Engineer: The binder covers a largely helical surface of SarZ, an HTH-type transcriptional regulator from Sulfolobaceae.

The target sequence is: MRKNFIVYKVKYLTVILAIKYSEAWDLITGLTRRINKETDKALEQIGLSYFEFKVMCALEEEGKVPMSRIAEKYMLTKAGLTSIIDRLEEKELVRRVRSESDRRVIYVELTEKGREKLMESRKIFLNVLSSFLSKLSEDEIKELERIFSKLFS

The starting minibinder, 89 residues long, is: MSKEEAKALLFLLMLAMLRRYYRRWRREEAEEEAEDSSSSSSSSLYRAIWMLMELMDILNRFLRGVRNGEDPDDVVRRLFRLIERLRSE

Predicted structure:
């Protein structure tokens, strides 16, 4: 009885919120997909894909991490992540390091070349994002900042 | 779970995660400014948008899994575990 009541309450609330927020979800996902596409196009000029860039960002933030942690973060299959890491390693941007305590665990980390490439890639990403934000007036940017502050307080 | 119900739940989880990361980012930025007056604070909006894009990429892969016939309850449990790890860091 308690499990059925909890499930029913969550389902009921989700239906109500689906009416209210599904279009907002679609608009946000549409905008982010467009930004991703433009970033991927711009990164192609320096030999990277958007998702390779994202993996490199994650490695910089977390340092040396197991491949399984990256796969979980991005909800990737093992094969999908292995393909990305293979391409990055072929470009000498990352390296694999086997765990001393558990030889089944493979860590991945940025190389120094990888860190340099990541700085270049971030600059490209920020230029793409700036071009999207340039569609807004200064007043609209201030209002967007106010809205984010309110939503995140 | 329907696709629309999943979107609504994901939207609310997205807002909760963004609130936590944005507050943490602002505290760290304030600490840096107190130590180094040359630090720029203009990147807060760009960082928030980057975090939004990161979450949207993850959540869209989740919805793709649901469309492809994965058990929605299992996919939601994986997503909650990921969110909890991100919050604990």
């Amino acid at each position: 009885m308690r499990k059925n009541f909890i499930v029913y309450k969550v389902k009921y609330l989700t239906v109500i919120l689906a009416i209210k927020y599904s279009e907002a979800w679609d608009l946000i996902t549409g905008l982010t997909r467009r930004i991703n596409k433009e970033t991927d196009k711009a990164l192609e000029q320096i030999g990277l894909s958007y998702f390779e860039f994202k993996v490199m960002c994650a490695l910089e933030e977390e340092g040396k991490v197991p491949m399984s942690r990256i796969a979980e973060k991005y909800m990737l299959t093992k094969a999908g992540l292995t393909s990305i890491i293979d391409r990055l390693e072929e470009k000498e941007l990352v390296r694999r390091v086997r765990s001393e305590s558990d030889r089944r665990v493979i860590y991945v980390e940025l190389t120094e070349k990888g860190r340099e490439k990541l700085m270049e890639s971030r600059k490209i990403f920020l230029n793409v994002l700036s071009s999207f934000l340039s569609k807004l007036s200064e007043d609209e940017i201030k209002e967007l900042e106010r809205i984010f502050s309110k939503l995140f307080s | 779970m329907s696709k629309e119900e999943a979107k609504a739940l994901l939207f609310l989880l997205m807002l909760a995660m963004l609130r936590r990361y944005y507050r943490r980012w602002r505290r760290e930025e304030a600490e840096e400014e107190a130590e180094d007056s040359s630090s720029s604070s203009s990147s807060s909006l760009y960082r928030a948008i980057w975090m939004l894009m990161e979450l949207m990429d993850i959540l869209n892969r989740f919805l793709r899994g649901v469309r492809n016939g994965e058990d929605p309850d299992d996919v939601v449990r994986r997503l909650f575990r990921l969110i909890e790890r991100l919050r604990s860091e």

What meets what?

Analyst: Binder helix 1 lies against target Trp25 and reaches target Phe152. Helix 2 covers a hydrophobic stretch including target Ile28, Phe125 and Leu129, and helix 3 sits near target Arg69 to Met75. All structures and outcomes here are computed, with no binding measured. Each round edits the incumbent, the best design so far.

Engineer: Binder Leu10 rests on target Trp25. Before I order leucine 10 to glycine, does it hurt binding?

Analyst: No, it's predicted to be essentially neutral, and the incumbent stays. Glycine only grazes the target ring, so the leucine contact seems dispensable.

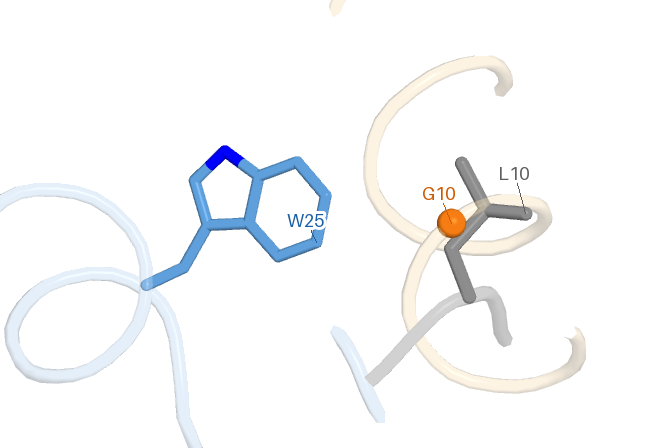
Leucine 10 to glycine beside target Trp25, with the old side chain gray, the new one orange and target residues blue. Here and below, any dashes link polar atoms that lie close in one sampled model; a bond that most other predictions lack is treated as absent in the text.

Engineer: Binder Leu82 brushes target Glu72 and Lys73. Is leucine 82 to serine tolerated without loss of affinity?

Analyst: Yes, and predicted affinity improves greatly, making this the incumbent. Serine hydrogen-bonds to the backbone of target Lys73 and contacts target Met75. A small polar side chain probably lets helix 3 settle closer.

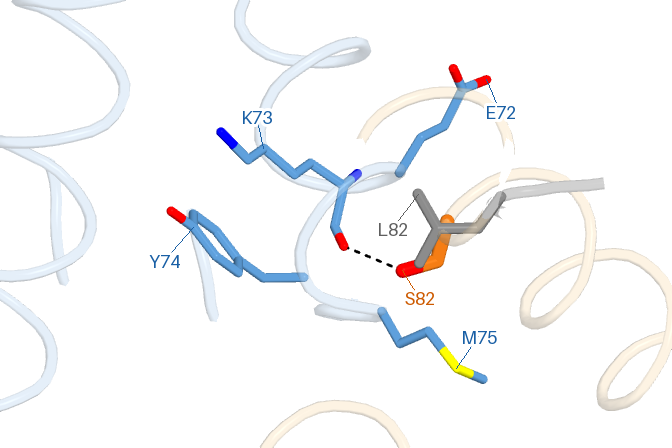
Leucine 82 to serine, with target Glu72, Lys73, Tyr74 and Met75.

Engineer: Binder Met14 grazes target Trp25 and Ile28, binder Trp50 lies against target Phe53, Lys54, Cys57 and Phe125, and binder Ile58 meets target Met75. Would methionine 14 to isoleucine, tryptophan 50 to isoleucine and isoleucine 58 to tryptophan tighten or loosen the grip?

Analyst: Loosen it sharply, by prediction, leaving no reliable placement for the binder. Losing the broad ring at 50 is a plausible cause, but the edits can't be separated.

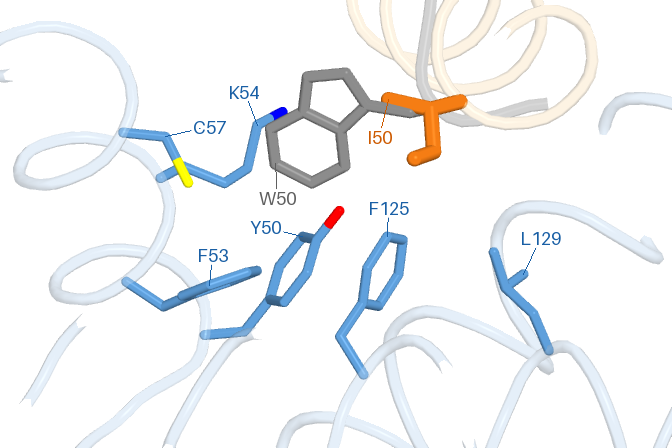
Tryptophan 50 to isoleucine, with target Phe53, Lys54, Cys57 and Phe125.

Engineer: Binder Leu10 touches target Trp25, binder Met56 spans target Trp25, Ile28, Thr29 and Thr32, and binder Glu89 has no stable partner. Do leucine 10 to phenylalanine, methionine 56 to glutamine and glutamate 89 to asparagine hurt?

Analyst: Yes, predicted binding suffers badly. Phenylalanine finds no lasting contact, glutamine only skims the two target threonines, and asparagine grazes target Glu61. Lost packing around target Trp25 may matter, though no edit is isolated.

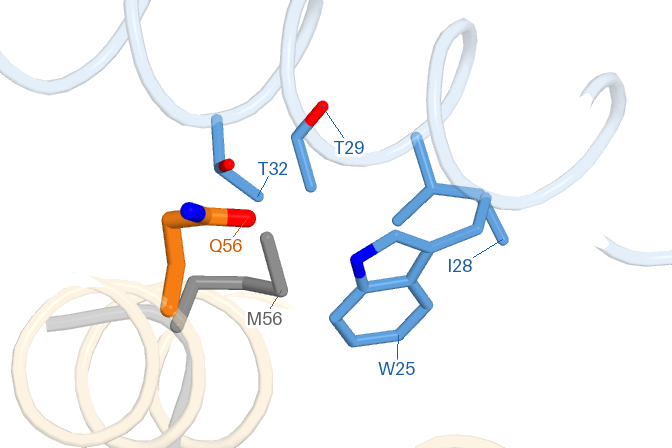
Methionine 56 to glutamine, with target Trp25, Ile28, Thr29 and Thr32.

Engineer: Starting from that same methionine contact, is methionine 56 to lysine tolerated alone?

Analyst: No, much of the predicted affinity is lost. Lysine keeps the threonines but leaves target Trp25 and Ile28, and binder Asp57 loses its hydrogen bond to target Tyr50. A charged tip probably suits this greasy patch poorly.

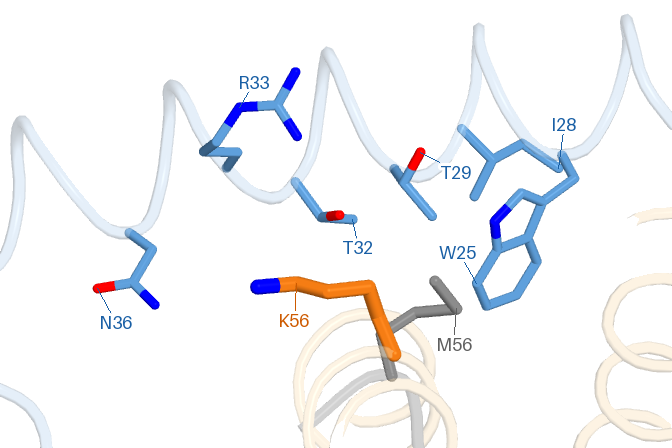
Lysine replacing methionine 56, with target Trp25, Ile28, Thr29 and Thr32.

Engineer: Binder Trp50 covers target Phe53, Lys54, Cys57 and Phe125. Would tryptophan 50 to valine tighten or loosen the grip?

Analyst: Loosen it considerably, in the prediction. Valine reaches only target Phe125, and nearby binder Leu52 and Met53 lose contacts too. It is hydrophobic but apparently too small to fill the site.

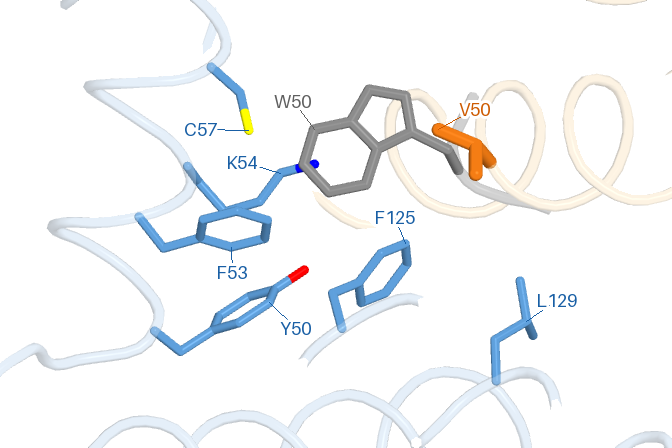
Tryptophan 50 to valine, with target Phe53, Lys54, Cys57 and Phe125.

Engineer: Binder Arg61 lies along target Phe51, Met75 and Leu76 and hydrogen-bonds to the backbone of target Tyr74. Would ordering arginine 61 to tyrosine cost me binding?

Analyst: Yes, the predicted cost is large. Tyrosine holds no consistent contact, binder Phe62 and Leu79 leave target Met75, and binder Ser82 loses its hydrogen bond. Arginine's reach and polar tip seem to steady this whole region.

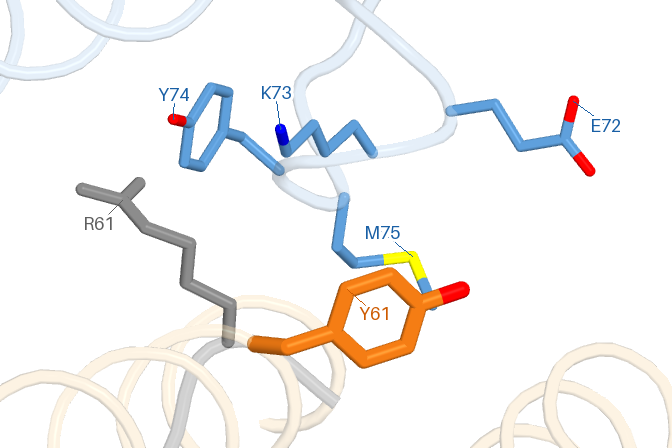
Arginine 61 to tyrosine by target Tyr74 and Met75, with the old binder overlaid on the new pose.

Engineer: Binder Lys7 touches target Ser22 and Trp25 and forms a salt bridge with target Asp26, while binder Tyr22 sits on target Phe152. Are lysine 7 to glutamate and tyrosine 22 to histidine tolerated?

Analyst: No, predicted affinity collapses, and no dependable pose emerges. Glutamate could repel target Asp26, and histidine offers less hydrophobic surface. Either or both may be responsible.

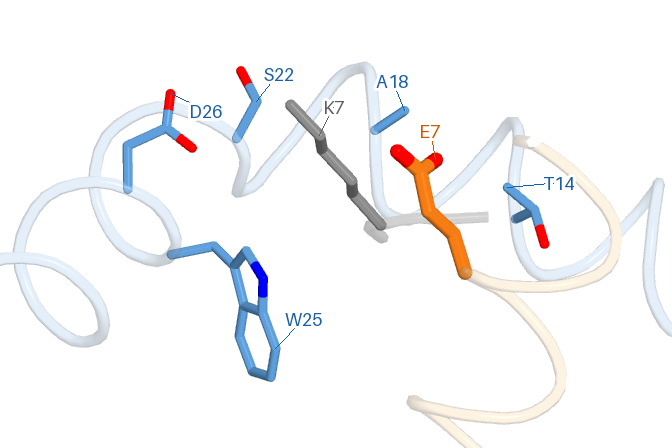
Lysine 7 to glutamate, with target Ser22, Trp25 and Asp26.

Engineer: Binder Tyr46 contacts target Leu126, Leu129, Ser130 and Leu133, and binder Leu79 contacts target Met75. Tighter or looser with tyrosine 46 to phenylalanine and leucine 79 to methionine?

Analyst: Much looser, as modelled. Phenylalanine keeps the leucines but loses target Ser130, and methionine still meets target Met75. Binder Ser82 also loses its hydrogen bond. The tyrosine hydroxyl may matter, but this pair can't establish that.

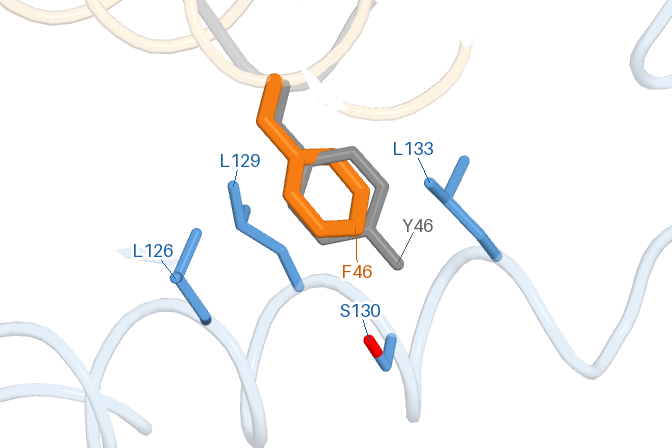
Tyrosine 46 to phenylalanine, with target Leu126, Leu129, Ser130 and Leu133.

Engineer: Back to binder Met56, on target Trp25, Ile28 and the threonines. Does methionine 56 to glutamate hurt?

Analyst: Yes, binding is expected to suffer heavily. Glutamate gains a hydrogen bond to target Thr32 but abandons target Trp25 and Ile28. With either charge faring poorly, the position probably needs nonpolar packing.

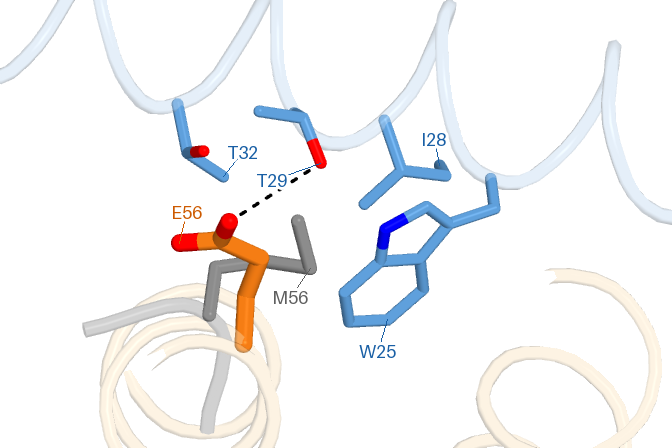
Methionine 56 to glutamate, with target Trp25, Ile28, Thr29 and Thr32.

Engineer: Binder Tyr46 has its leucine patch and target Ser130, while binder Ile58 and Arg61 meet the target's Met75 loop. Does affinity survive tyrosine 46 to isoleucine, isoleucine 58 to valine and arginine 61 to lysine?

Analyst: No, it falls steeply in the prediction. Isoleucine loses target Ser130 and Leu133, while valine adds target Tyr74. Lysine keeps arginine's packing but not its backbone hydrogen bond. These losses may add up, in unknown shares.

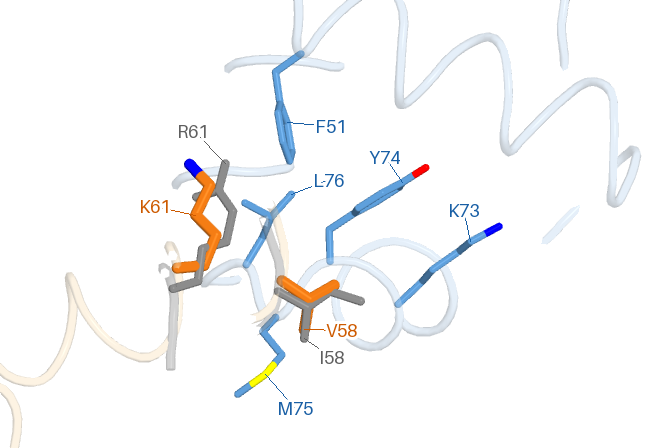
Arginine 61 to lysine and isoleucine 58 to valine, with target Phe51, Tyr74, Met75 and Leu76.

Engineer: Binder Leu12 rests on target Tyr21, and binder Tyr22 on target Phe152. What do leucine 12 to serine and tyrosine 22 to asparagine do to the grip?

Analyst: They're predicted to loosen it greatly. Serine loses its partner, and binder Ala8 also leaves target Tyr21, though asparagine still touches target Phe152. Both edits put small polar groups against aromatic rings, which probably weakens helix 1's hold.

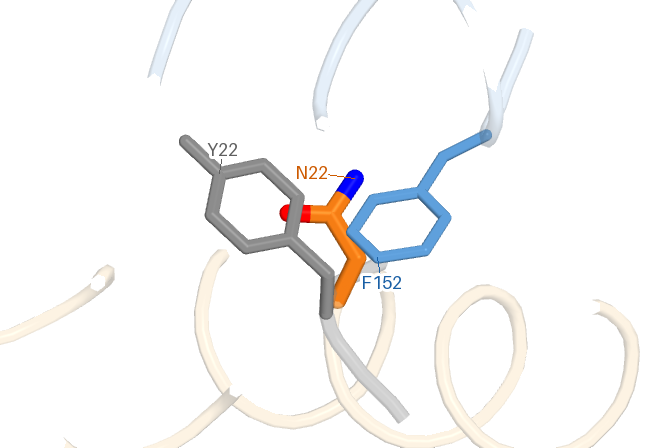
Tyrosine 22 to asparagine beside target Phe152, with the old binder overlaid on the new pose.

Engineer: Binder Leu18 touches target Phe152, and binder Glu89 has no regular contact. Before I order leucine 18 to alanine with glutamate 89 to isoleucine, do they hurt?

Analyst: No, predicted binding is about the same, so the incumbent stands. Alanine still meets target Phe152, binder Met51 joins it, and position 89 stays free. Binder Arg61 loses its backbone hydrogen bond, so that bond alone may not be essential.

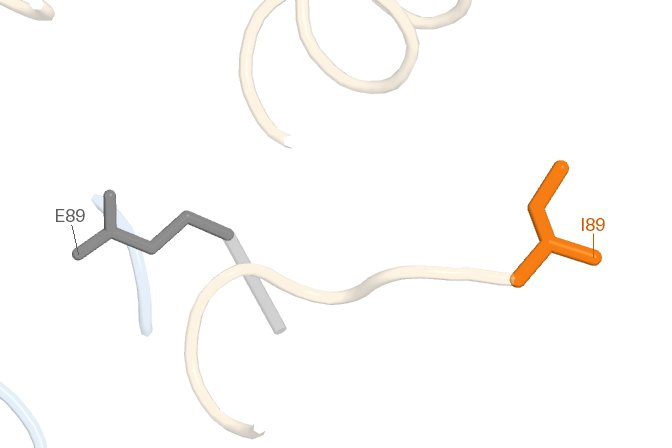
Glutamate 89 to isoleucine, with the old binder overlaid on the new pose and no target residue near enough to draw.

Engineer: Binder Leu18 is still on target Phe152. Binder Arg85 lies against target Arg69, Glu72 and Lys73, forming a salt bridge with the glutamate. Are leucine 18 to methionine and arginine 85 to leucine tolerated?

Analyst: Yes, predicted affinity even improves, and both enter the incumbent. Each keeps its packing partners, and binder Leu86 gains target Lys73. Removing a positive charge beside target Arg69 may outweigh the lost salt bridge, though methionine could also contribute.

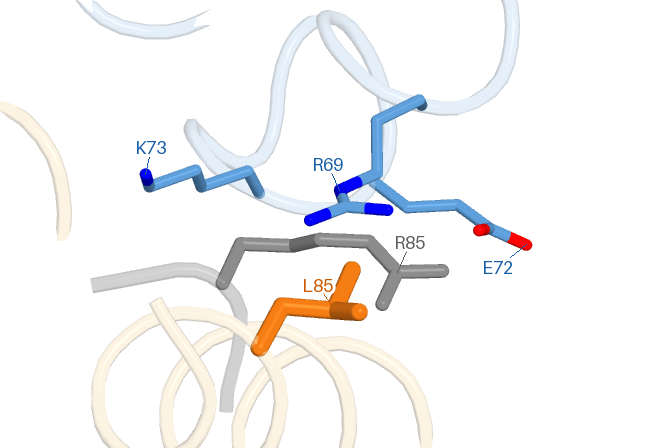
Arginine 85 to leucine, with target Arg69, Glu72 and Lys73.

Engineer: Binder Ala8 touches target Ala18 and Tyr21, the binder's own Trp25 has no stable target contact, and binder Arg61 holds target Tyr74, Met75 and Leu76. Would alanine 8 to glycine, tryptophan 25 to methionine and arginine 61 to isoleucine tighten or loosen things?

Analyst: Loosen them markedly, by prediction, and the binder shifts. Glycine only brushes target Ala18, and methionine stays unengaged. Isoleucine touches target Tyr74 and Met75 but loses the hydrogen bond and target Leu76. Given round 7, replacing arginine is a suspect, though unproven here.

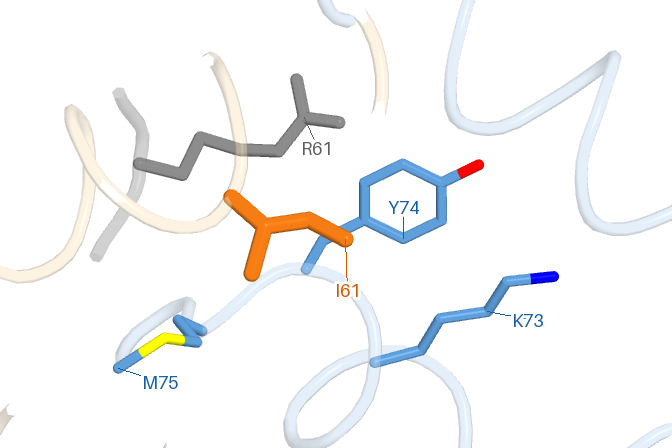
Arginine 61 to isoleucine by target Lys73, Tyr74 and Met75, with the old binder overlaid on the new pose.

Engineer: Binder Leu10 remains on target Trp25. Does leucine 10 to isoleucine hurt?

Analyst: Yes, predicted binding suffers badly. Isoleucine keeps the ring contact, but binder Glu4 and Lys7 slip off target Ser22. Since glycine is tolerated, awkward branching seems likelier than missing packing, though the contacts don't explain so large a drop.

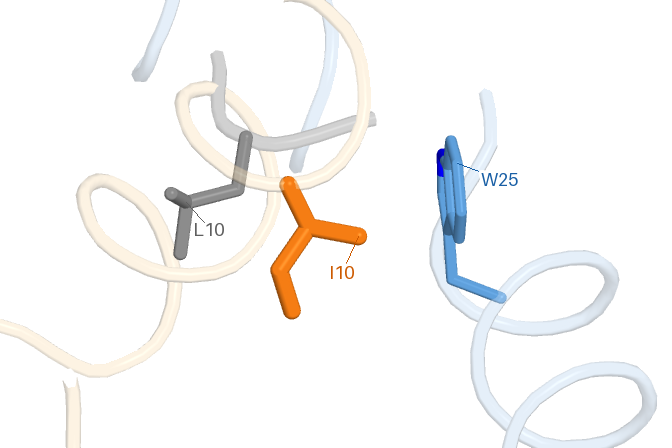
Leucine 10 to isoleucine beside target Trp25.

Engineer: With that same leucine contact, and binder Val75 grazing target Met75, are leucine 10 to glutamate and valine 75 to leucine tolerated?

Analyst: No, the expected loss is large. Glutamate hydrogen-bonds to target Trp25 and the new leucine still only grazes target Met75, but helix 1 loses contacts with target Tyr21, Ser22 and Ala24. It may be nudged out of place, though neither edit is isolated.

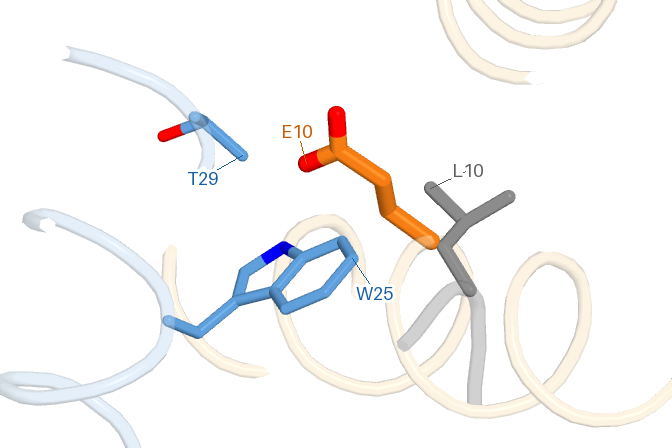
Leucine 10 to glutamate, with target Trp25 and Thr29.

Engineer: Binder Leu9 and Trp25 lack steady target partners, while binder Met53 contacts target Thr32, Ile35, Asn36, Tyr50 and Phe125. Would leucine 9 to alanine, tryptophan 25 to methionine and methionine 53 to isoleucine tighten or loosen the grip?

Analyst: Tighten it, by prediction, and all three carry forward. Positions 9 and 25 stay unengaged, and isoleucine keeps target Thr32, Ile35 and Phe125. Binder Tyr46 gains a hydrogen bond to target Ser130, and binder Ile49 reaches target Phe148. Helix 2 may seat better, but the credit belongs to the set.

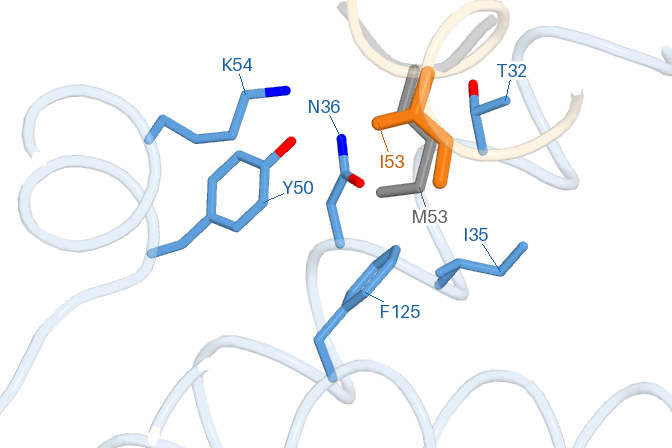
Methionine 53 to isoleucine, with target Thr32, Ile35, Asn36, Tyr50 and Phe125.

Engineer: Which design is best overall?

Analyst: That one, combining rounds 2, 14 and 18. It has a confidently modelled interface and is predicted to bind far better than the start.

Its sequence is: MSKEEAKAALFLLMLAMMRRYYRRMRREEAEEEAEDSSSSSSSSLYRAIWMLIELMDILNRFLRGVRNGEDPDDVVRRLFRSIELLRSE

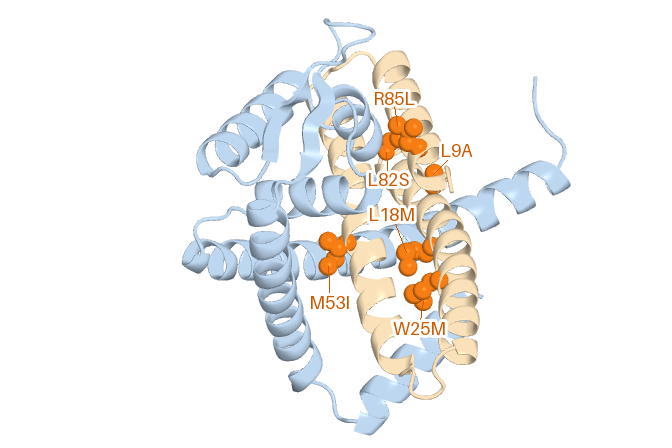
The final complex, with the target pale blue, the binder pale orange and side chains that differ from the start as orange spheres.

Engineer: So what does this target want from a binder?

Analyst: The predictions favor a hydrophobic helix 2, with a large aromatic at binder position 50 by target Phe53 and Phe125, and methionine at 56 against target Trp25 and Ile28. Near the target's Met75 loop, they favor arginine at binder position 61 and a small hydrogen-bonding serine at 82.

Grouped edits give weaker support for binder Lys7 opposite target Asp26, Leu12 and Tyr22 on the target's aromatic rings, Tyr46 on its leucine patch, Ile53, and uncharged Leu85 beside target Arg69. The predictions disfavor charge at binder position 56, shrinking 50, tyrosine at 61 and isoleucine at 10. A new hydrogen bond doesn't appear to repay lost hydrophobic packing.